# Substitutions in a minibinder against streptococcal N-acetylneuraminate lyase

The starting design was a 92-residue minibinder modelled with its fifth and sixth strands paired against strands of its target, N-acetylneuraminate lyase from Streptococcus. All structures and binding outcomes described here were predicted by computation, and none was measured.

Target sequence, possibly a single domain of the enzyme: MLKNPRVIGVKNSSMPVQDIQTFVSLGGEDHIVFNGPDEQFLGGRLMGARAGIGGTYGAMPELFLKLNQLIADKDLETARELQYAINAIIGKLTSAHGNMYGVIKEVLKINEGLTIGSVRSPLTPVTEEDRPVVEAAAALIRETKERFL

Starting design: SPYYRIFTPEGTYDLFLESEEEETFEKDGKTIRIVDSTFTIRDENGNPIGTLTLVNVIVTDLDTGESKEIVFVYLDDASKKIFDDSFIFIPN

Structure prediction before any mutation:
């Protein structure tokens, strides 16, 4: 696959961040390795990922854009702090009884006024029991944007 | 059909699913499942600007039952020019 001239990149979905280095070595300069796990974006980026495919970018794209900028600017102390803050948000998003993508949909309604129609069935629905987690995640995203943007 | 949004420093783009093909075969003690999904890329005004293809390759070891997934990303020439050197965030 990587030797196909039309292939521009590969996503690493595994948690071992060194697998990104392996894919970078195999692909050469003409291919892009995509970071998979959002919670280790900093590590993946430093290992040579030049793009990302992830489940939480839609909730907070500005924070990931900032994180990438900080890494490119070599402000790694701030990048680490932002990655830790992002990981706290991810922890909230995944702690609900409902599925994370449904939680993200609700968070976007609160923070952006958006109604998005994305359903992955069969998924555990978000319920009123999840409301405190949804509101906490939404608030943490807003607070994190104030700190870093 | 479901779609995704690409985020870049230059702006956001929408992905709209156009086709999806799947094949599965066995080789060397492994099951290989390939899912080829092609999307139209649209800018924020809804204008089509190119295509993106995701190729998911899922390899399952028949002896252990363990699986690995690799995703390859293809862009057409028009999209390569737009996204060259940009960091692309693809939600899934």
């Amino acid at each position: 696959m990587l030797k196909n001239p039309r292939v521009i990149g590969v996503k690493n979905s595994s948690m071992p961040v060194q697998d990104i280095q392996t894919f970078v070595s195999l692909g050469g300069e003409d291919h892009i390795v995509f970071n998979g796990p959002d919670e280790q974006f900093l590590g993946g980026r430093l290992m040579g990922a030049r793009a990302g495919i992830g489940g939480t970018y839609g909730a907070m794209p500005e924070l990931f854009l900032k994180l990438n900028q900080l890494i490119a600017d070599k402000d790694l102390e701030t990048a680490r702090e932002l990655q830790y803050a992002i990981n706290a948000i991810i922890g909230k998003l995944t702690s609900a009884h409902g599925n994370m993508y449904g939680v993200i949909k609700e968070v976007l309604k609160i923070n952006e006024g958006l109604t998005i129609g994305s359903v992955r069935s069969p998924l555990t629905p978000v319920t009123e029991e999840d409301r405190p987690v949804v509101e906490a995640a939404a608030a943490l995203i807003r607070e994190t944007k104030e700190r870093f943007l | 059909s479901p779609y995704y949004r690409i985020f870049t420093p230059e702006g956001t783009y929408d992905l709209f699913l156009e086709s999806e093909e799947e094949e599965t075969f066995e080789k060397d003690g492994k099951t290989i499942r390939i899912v080829d999904s092609t999307f139209t890329i649209r800018d924020e005004n809804g204008n089509p600007i190119g295509t993106l293809t995701l190729v998911n390759v899922i390899v399952t070891d028949l002896d252990t039952g363990e699986s690995k997934e690799i995703v390859f990303v293809y862009l057409d020439d028009a999209s390569k020019k737009i996204f060259d050197d940009s960091f692309i965030f693809i939600p899934n």

On binder strand 5, Val71 and Val73 made backbone hydrogen bonds to the target strand running from Ile8 to Lys11. Binder strand 6 paired with target Gly52 and Gly54, and its Phe89 occupied a largely hydrophobic pocket formed by target Phe41, Tyr57, Phe64, Leu65 and Asn68. From strand 1, binder Phe7 rested against target Tyr57, Gly58 and Pro61.

## 1. Val73→Ile/Phe89→Tyr

Val73→Ile/Phe89→Tyr was predicted to strengthen binding, and the design became the current lead. The larger Ile73 kept its backbone bonds and extended its packing to target Gly9, Val10 and Ile53. Tyr89 lay outside the pocket, against target Gly55, Tyr57 and Gly58, while binder Asp85 gained a salt bridge to target Arg45. Either substitution, or the accompanying rearrangement, could account for the gain.

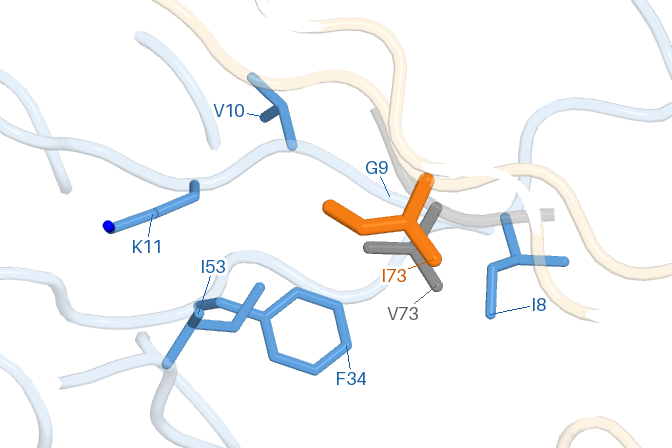
Val73→Ile, with the old side chain gray, the new one orange and target residues including Ile8, Val10, Phe34 and Ile53 blue. The close-ups each come from a single predicted structure, whose polar contacts are dashed; the text goes by what most predictions agree on, which may be fewer bonds.

## 2. Tyr89→Phe

The reversion Tyr89→Phe was computed to be unfavorable and was not kept. Without its hydroxyl, the ring stayed on target Gly55 and Gly58 but exchanged Tyr57 for Tyr101 and Ile116. Binder Glu69 and Ile88 also lost contact with target Ser13 and Phe34, respectively, suggesting a poorer overall fit in this background.

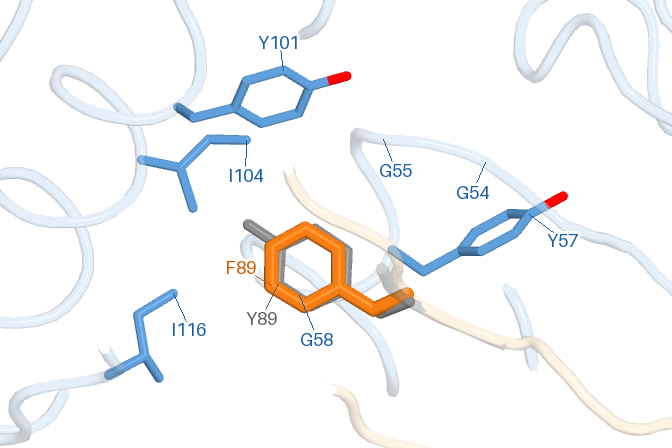
Tyr89→Phe beside target Gly55, Tyr57, Gly58, Tyr101 and Ile116.

## 3. Val71→Thr

Val71→Thr was computed to be favorable and entered the current lead. Like valine, threonine hydrogen-bonded through its backbone to target Lys11 and packed against it. Nearby, binder Ile70 regained contact with target Val10, while binder Phe72 lost target Val7. A similarly shaped but more polar side chain may suit the neighboring lysine, although the unchanged contacts at position 71 do not establish this.

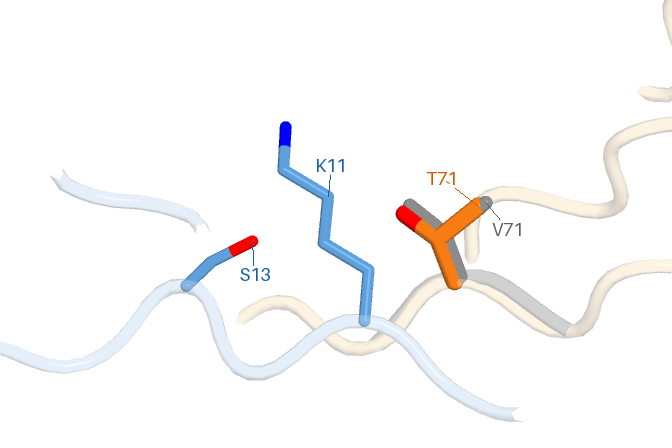
Val71→Thr beside target Lys11 and Ser13.

## 4. Ile70→Leu/Phe87→Tyr

Ile70→Leu/Phe87→Tyr was predicted to weaken binding greatly and was discarded. The design could not be placed reliably on the target. In the current lead, binder Ile70 touched target Val10 and Phe23, and binder Phe87 filled the pocket originally held by position 89. Altered branching at 70 or a buried hydroxyl at 87 could have been responsible.

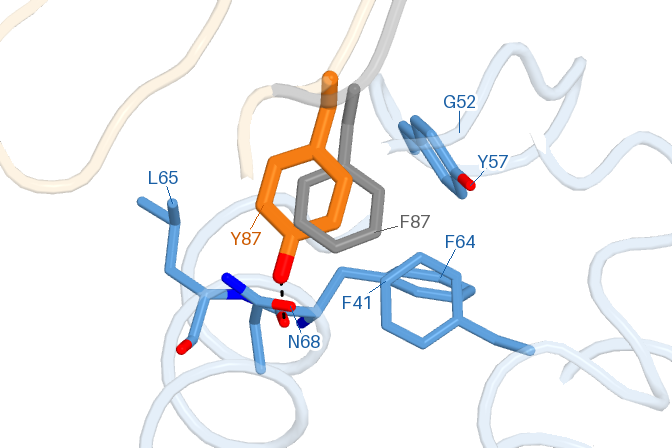
Phe87→Tyr with target Phe41, Tyr57, Phe64, Leu65 and Asn68.

## 5. Tyr89→Ser/Asn92→His

Tyr89→Ser/Asn92→His was computed to be strongly unfavorable, leaving the current lead in place. Tyrosine had covered target Gly55 through Gly58, whereas serine reached only Tyr57. At the binder's terminus, a faint contact from Asn92 gave way to no persistent one from His92. Loss of the ring is a plausible cause, since glycine-rich surfaces expose backbone that flat side chains can cover.

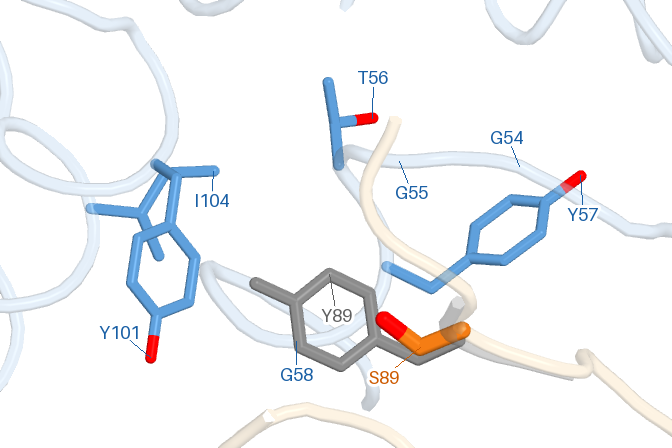
Tyr89→Ser beside target Gly55, Thr56, Tyr57 and Gly58.

## 6. Phe87→Leu/Ile88→Met

Phe87→Leu/Ile88→Met was predicted to weaken binding and was not retained. Leu87 still met the hydrophobic walls of the pocket but no longer reached target Asn68. Met88 preserved the strand pairing and the contact with target Ile53 but lost target Phe34. Hydrophobic character alone therefore appeared insufficient on this part of strand 6, where size and shape probably also mattered.

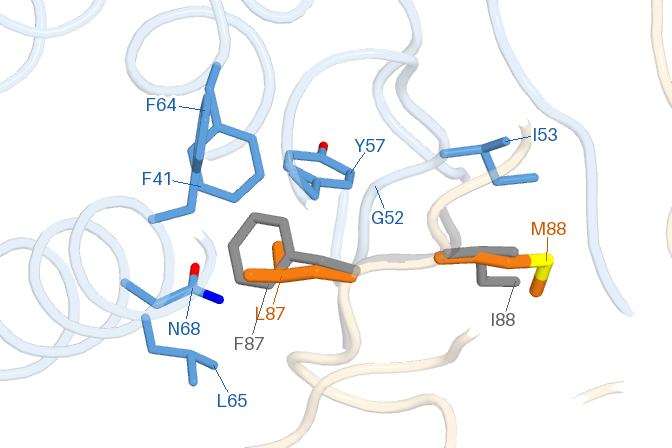
Phe87→Leu/Ile88→Met with target Phe41, Ile53, Tyr57, Phe64 and Asn68.

## 7. Phe87→Glu/Tyr89→Leu

The design carrying Phe87→Glu/Tyr89→Leu was computed to be highly unfavorable and was dropped. No dependable binding arrangement emerged, so its contacts are unknown. The earlier arrangement would have buried a carboxylate among target Phe41, Phe64 and Leu65, which is usually costly, and left position 89 without a ring to cover the target's glycines.

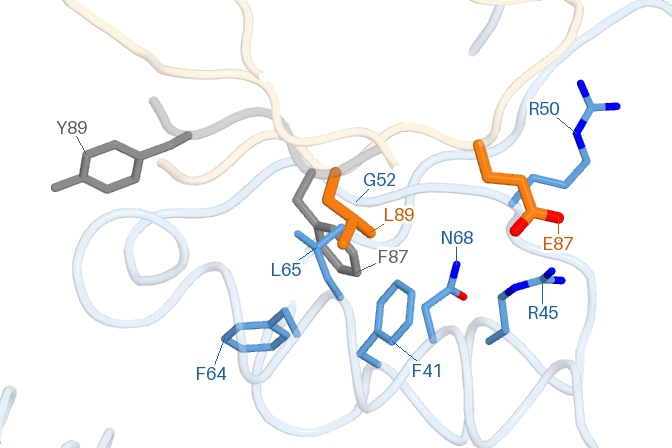
Phe87→Glu/Tyr89→Leu laid onto the earlier design's pose, with target Phe41, Arg45, Phe64 and Leu65.

## 8. Ile73→Val/Phe83→Leu

Ile73→Val/Phe83→Leu was predicted to strengthen binding, and both substitutions were carried forward. Val73 retained its backbone bonds and its packing against target Ile8, Gly9 and Phe34, but gave up Val10, Lys11 and Ile53. In the binder loop, Leu83 kept target Phe34 and lost Ile8. These reduced contacts do not explain the improvement.

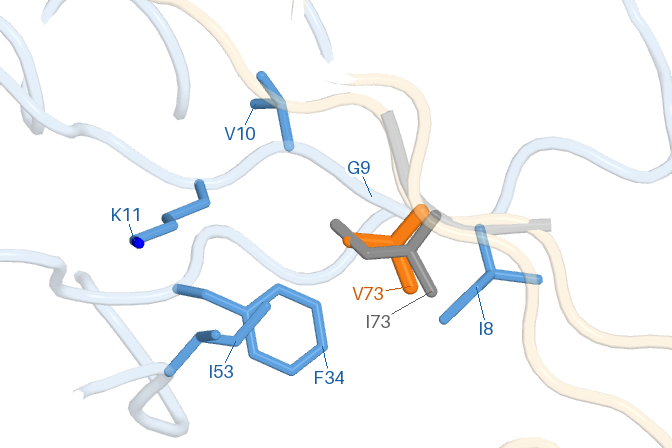
Ile73→Val among target Ile8, Gly9, Val10, Phe34 and Ile53.

## 9. Phe7→Tyr/Val73→Ala

Phe7→Tyr/Val73→Ala was predicted to weaken binding sharply and was set aside. Tyr7 touched the same target residues as phenylalanine, while Ala73 kept its backbone bonds but stopped packing against target Ile8 and Gly9. More distant contacts also disappeared, including that of binder Pro9 with target Leu65. Alanine may have underfilled its site, though a cost from the new hydroxyl cannot be excluded.

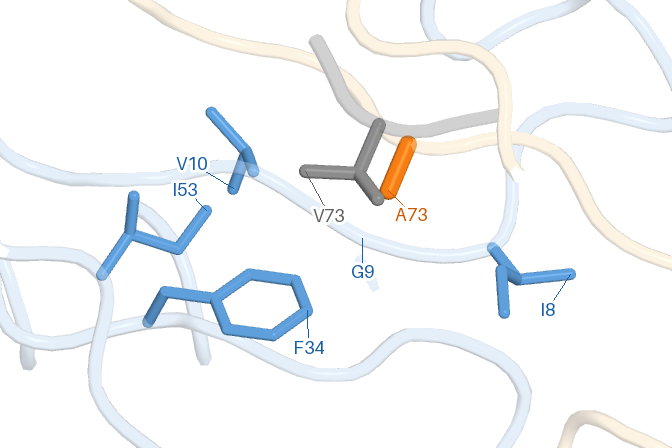
Val73→Ala beside target Ile8, Gly9 and Phe34.

## 10. Ile70→Val/Pro91→Ala

Ile70→Val/Pro91→Ala was computed to be markedly unfavorable, and the current lead stood. The shorter Val70 reached target Phe23 but not Val10. Ala91 still touched target Tyr101, but binder Tyr3 lost its hydrogen bond to that residue. Reduced packing at 70 and a more flexible tail without proline are both possible explanations.

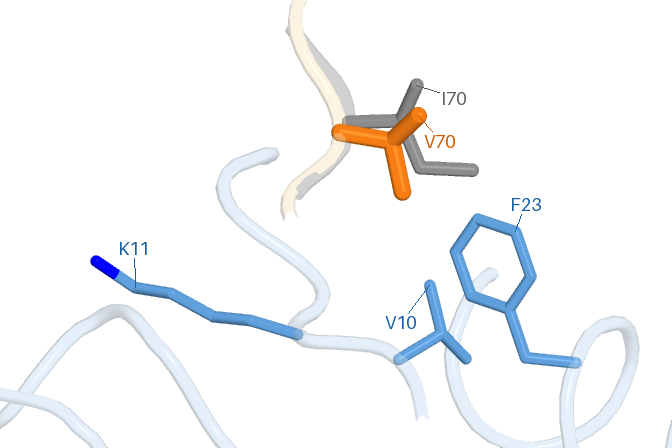
Ile70→Val with target Val10, Lys11 and Phe23.

## 11. Val73→His/Phe87→Gln

Together, Val73→His/Phe87→Gln were predicted to weaken binding severely, and neither was kept. The binder's position on the target was too uncertain to assign contacts. Both substitutions put polar groups where nonpolar side chains had packed, against target Ile8 and Phe34 for position 73 and in the pocket for 87, which may have undermined both pairing strands.

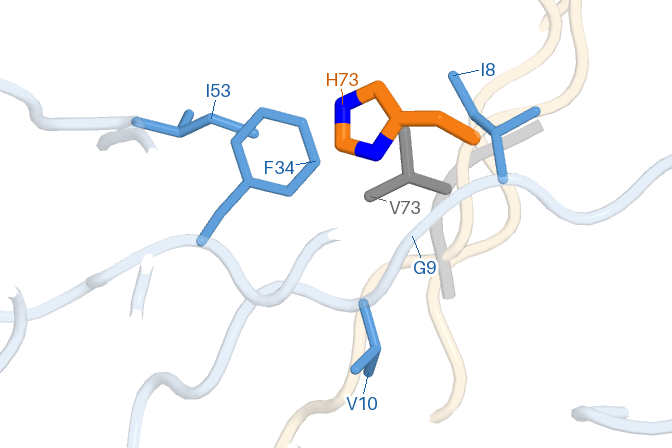
Val73→His with target Ile8, Gly9, Val10, Phe34 and Ile53.

## 12. Phe7→Gln/Tyr89→Val

Phe7→Gln/Tyr89→Val was computed to be strongly unfavorable and was rejected. Gln7 kept only target Pro61, while Val89 kept target Tyr57 and Gly58 but lost Gly55, Thr56 and Tyr101. Both original rings had rested on target Tyr57 and Gly58, so the result was consistent with a preference for broad aromatic cover there.

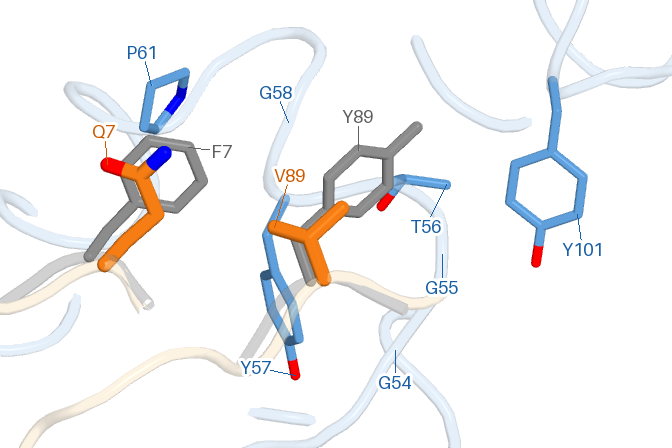
Phe7→Gln/Tyr89→Val around target Gly55, Tyr57, Gly58, Pro61 and Tyr101.

## 13. Asp76→Glu/Tyr89→Phe

Asp76→Glu/Tyr89→Phe was computed to be favorable, making this design the current lead. The longer Glu76 maintained the salt bridge to target Arg6, and Phe89 added target Ile104 to the contacts tyrosine had made. Elsewhere, binder Pro2 met target Ser118 and Val119, and binder Glu20 formed a salt bridge with target Arg120. Because Tyr89→Phe alone had been unfavorable in design 2, the gain may reflect Glu76, the changed background or both.

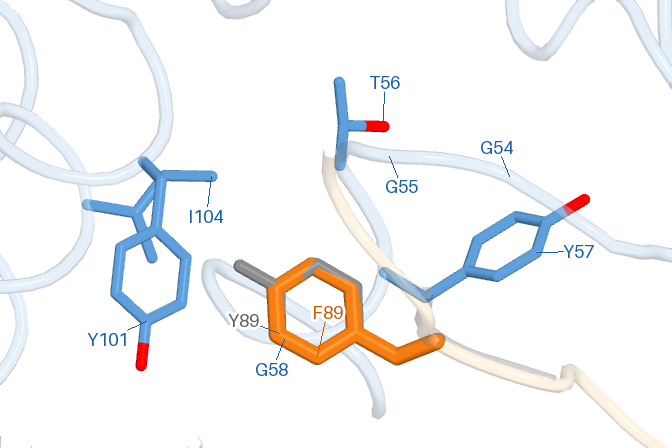
Tyr89→Phe with target Gly55, Tyr57, Tyr101 and Ile104.

## 14. Leu17→Phe

Leu17→Phe was predicted to leave binding essentially unchanged and was not adopted. On binder strand 2, phenylalanine lay against target Arg120, which leucine had only grazed, while binder Pro2 lost target Ser118. These changes may have offset each other, or neither may have contributed much.

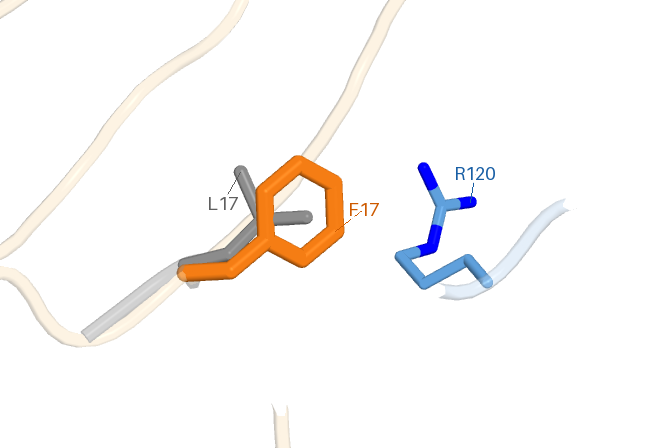
Leu17→Phe beside target Arg120.

## 15. Val73→His/Lys80→Tyr

Val73→His/Lys80→Tyr was predicted to weaken binding greatly, so the current lead was retained. His73 preserved the strand pairing and added contacts with target Val10 and Lys11. Tyr80 packed against target Ile8 but lacked lysine's hydrogen bond to the backbone of target Asp30. Losing that bond, or burying a polar imidazole, may have outweighed the extra packing.

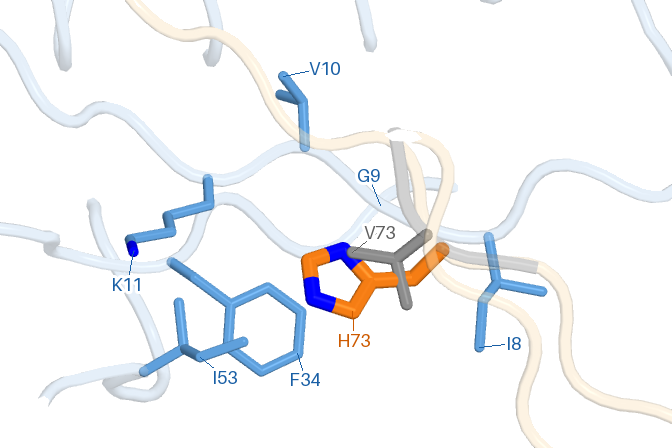
Val73→His among target Ile8, Val10, Lys11 and Phe34.

## 16. Leu75→Ile/Ser86→His

The pair Leu75→Ile/Ser86→His was computed to be highly unfavorable and was discarded. Ile75 touched target Ile8 as leucine had. His86 lost serine's backbone hydrogen bond to target Gly52 and only brushed target Arg50 and Ala51, while binder Pro2 and Tyr3 also lost contacts. A bulky residue at the start of strand 6 may have disturbed its pairing, although this substitution was not tested alone.

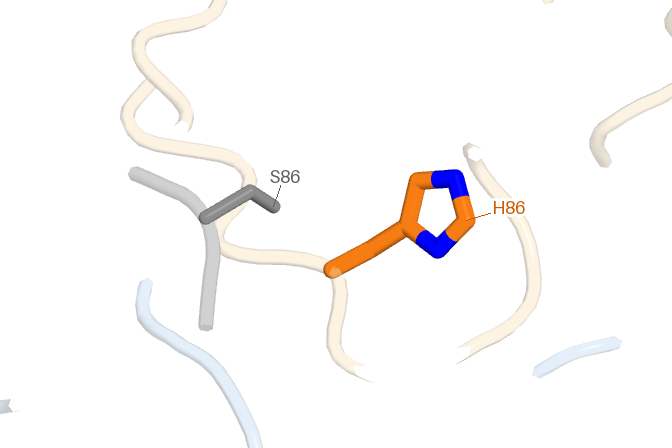
Ser86→His with the old binder laid onto the new pose and no target residue near enough to be drawn.

## 17. Phe72→Lys/Ser86→Ala

Phe72→Lys/Ser86→Ala was computed to be roughly neutral and was not carried forward. Phe72 had packed against target Met1 and Val10, whereas lysine only skimmed target Gly9 and Val10. Ala86 preserved the backbone bond to target Gly52, and binder Leu75 gained one to target Arg6. The ring at 72 and the hydroxyl at 86 thus appeared dispensable, unless opposing effects cancelled.

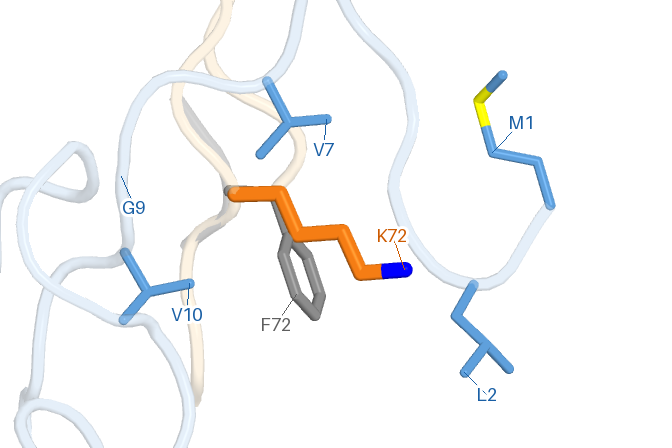
Phe72→Lys near target Met1, Gly9 and Val10.

## The final design and what the target favors

Design 13 was the best overall and was predicted to bind far more strongly than the starting design. Its net substitutions were Val71→Thr/Asp76→Glu/Phe83→Leu, as positions 73 and 89 had returned to their starting residues.

Final design: SPYYRIFTPEGTYDLFLESEEEETFEKDGKTIRIVDSTFTIRDENGNPIGTLTLVNVIVTDLDTGESKEITFVYLEDASKKILDDSFIFIPN

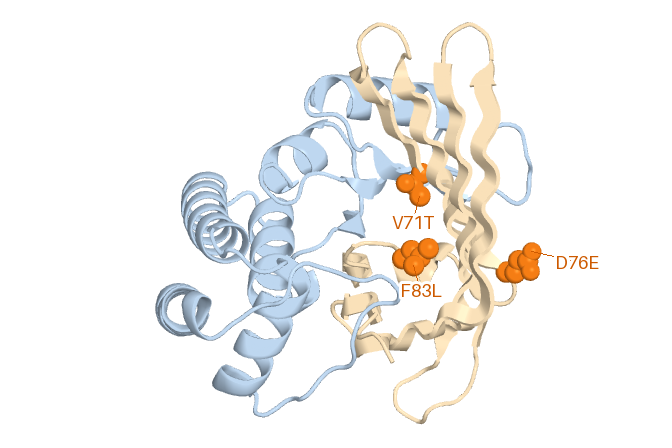
The final complex, with the target pale blue, the binder pale orange and the side chains that differ from the start shown as orange spheres.

The predictions favored a binder that paired strand 5 with target Ile8 to Lys11 and strand 6 with target Gly52 to Gly54, supported by closely fitting side chains. On the binder, they favored phenylalanine at 87 for the hydrophobic pocket, phenylalanine or tyrosine at 89 depending on background, and phenylalanine at 7. The β-branched residues common in strands also did well: isoleucine at 70 and 88, threonine at 71, and valine or isoleucine at 73. Around this core, the best design had a small residue at 86, Leu83, Pro91, Glu76 facing target Arg6, and Lys80 reaching the backbone of target Asp30.

Most of these preferences were inferred from paired substitutions, so individual contributions remain uncertain. The predictions argued against polar or charged side chains at binder positions 73 and 87, alanine at 73, loss of the rings at 7 and 89, and bulk at 86. Even conservative replacements of Ile70 occurred only in strongly disfavored designs, and added contact alone was an unreliable guide to stronger predicted binding.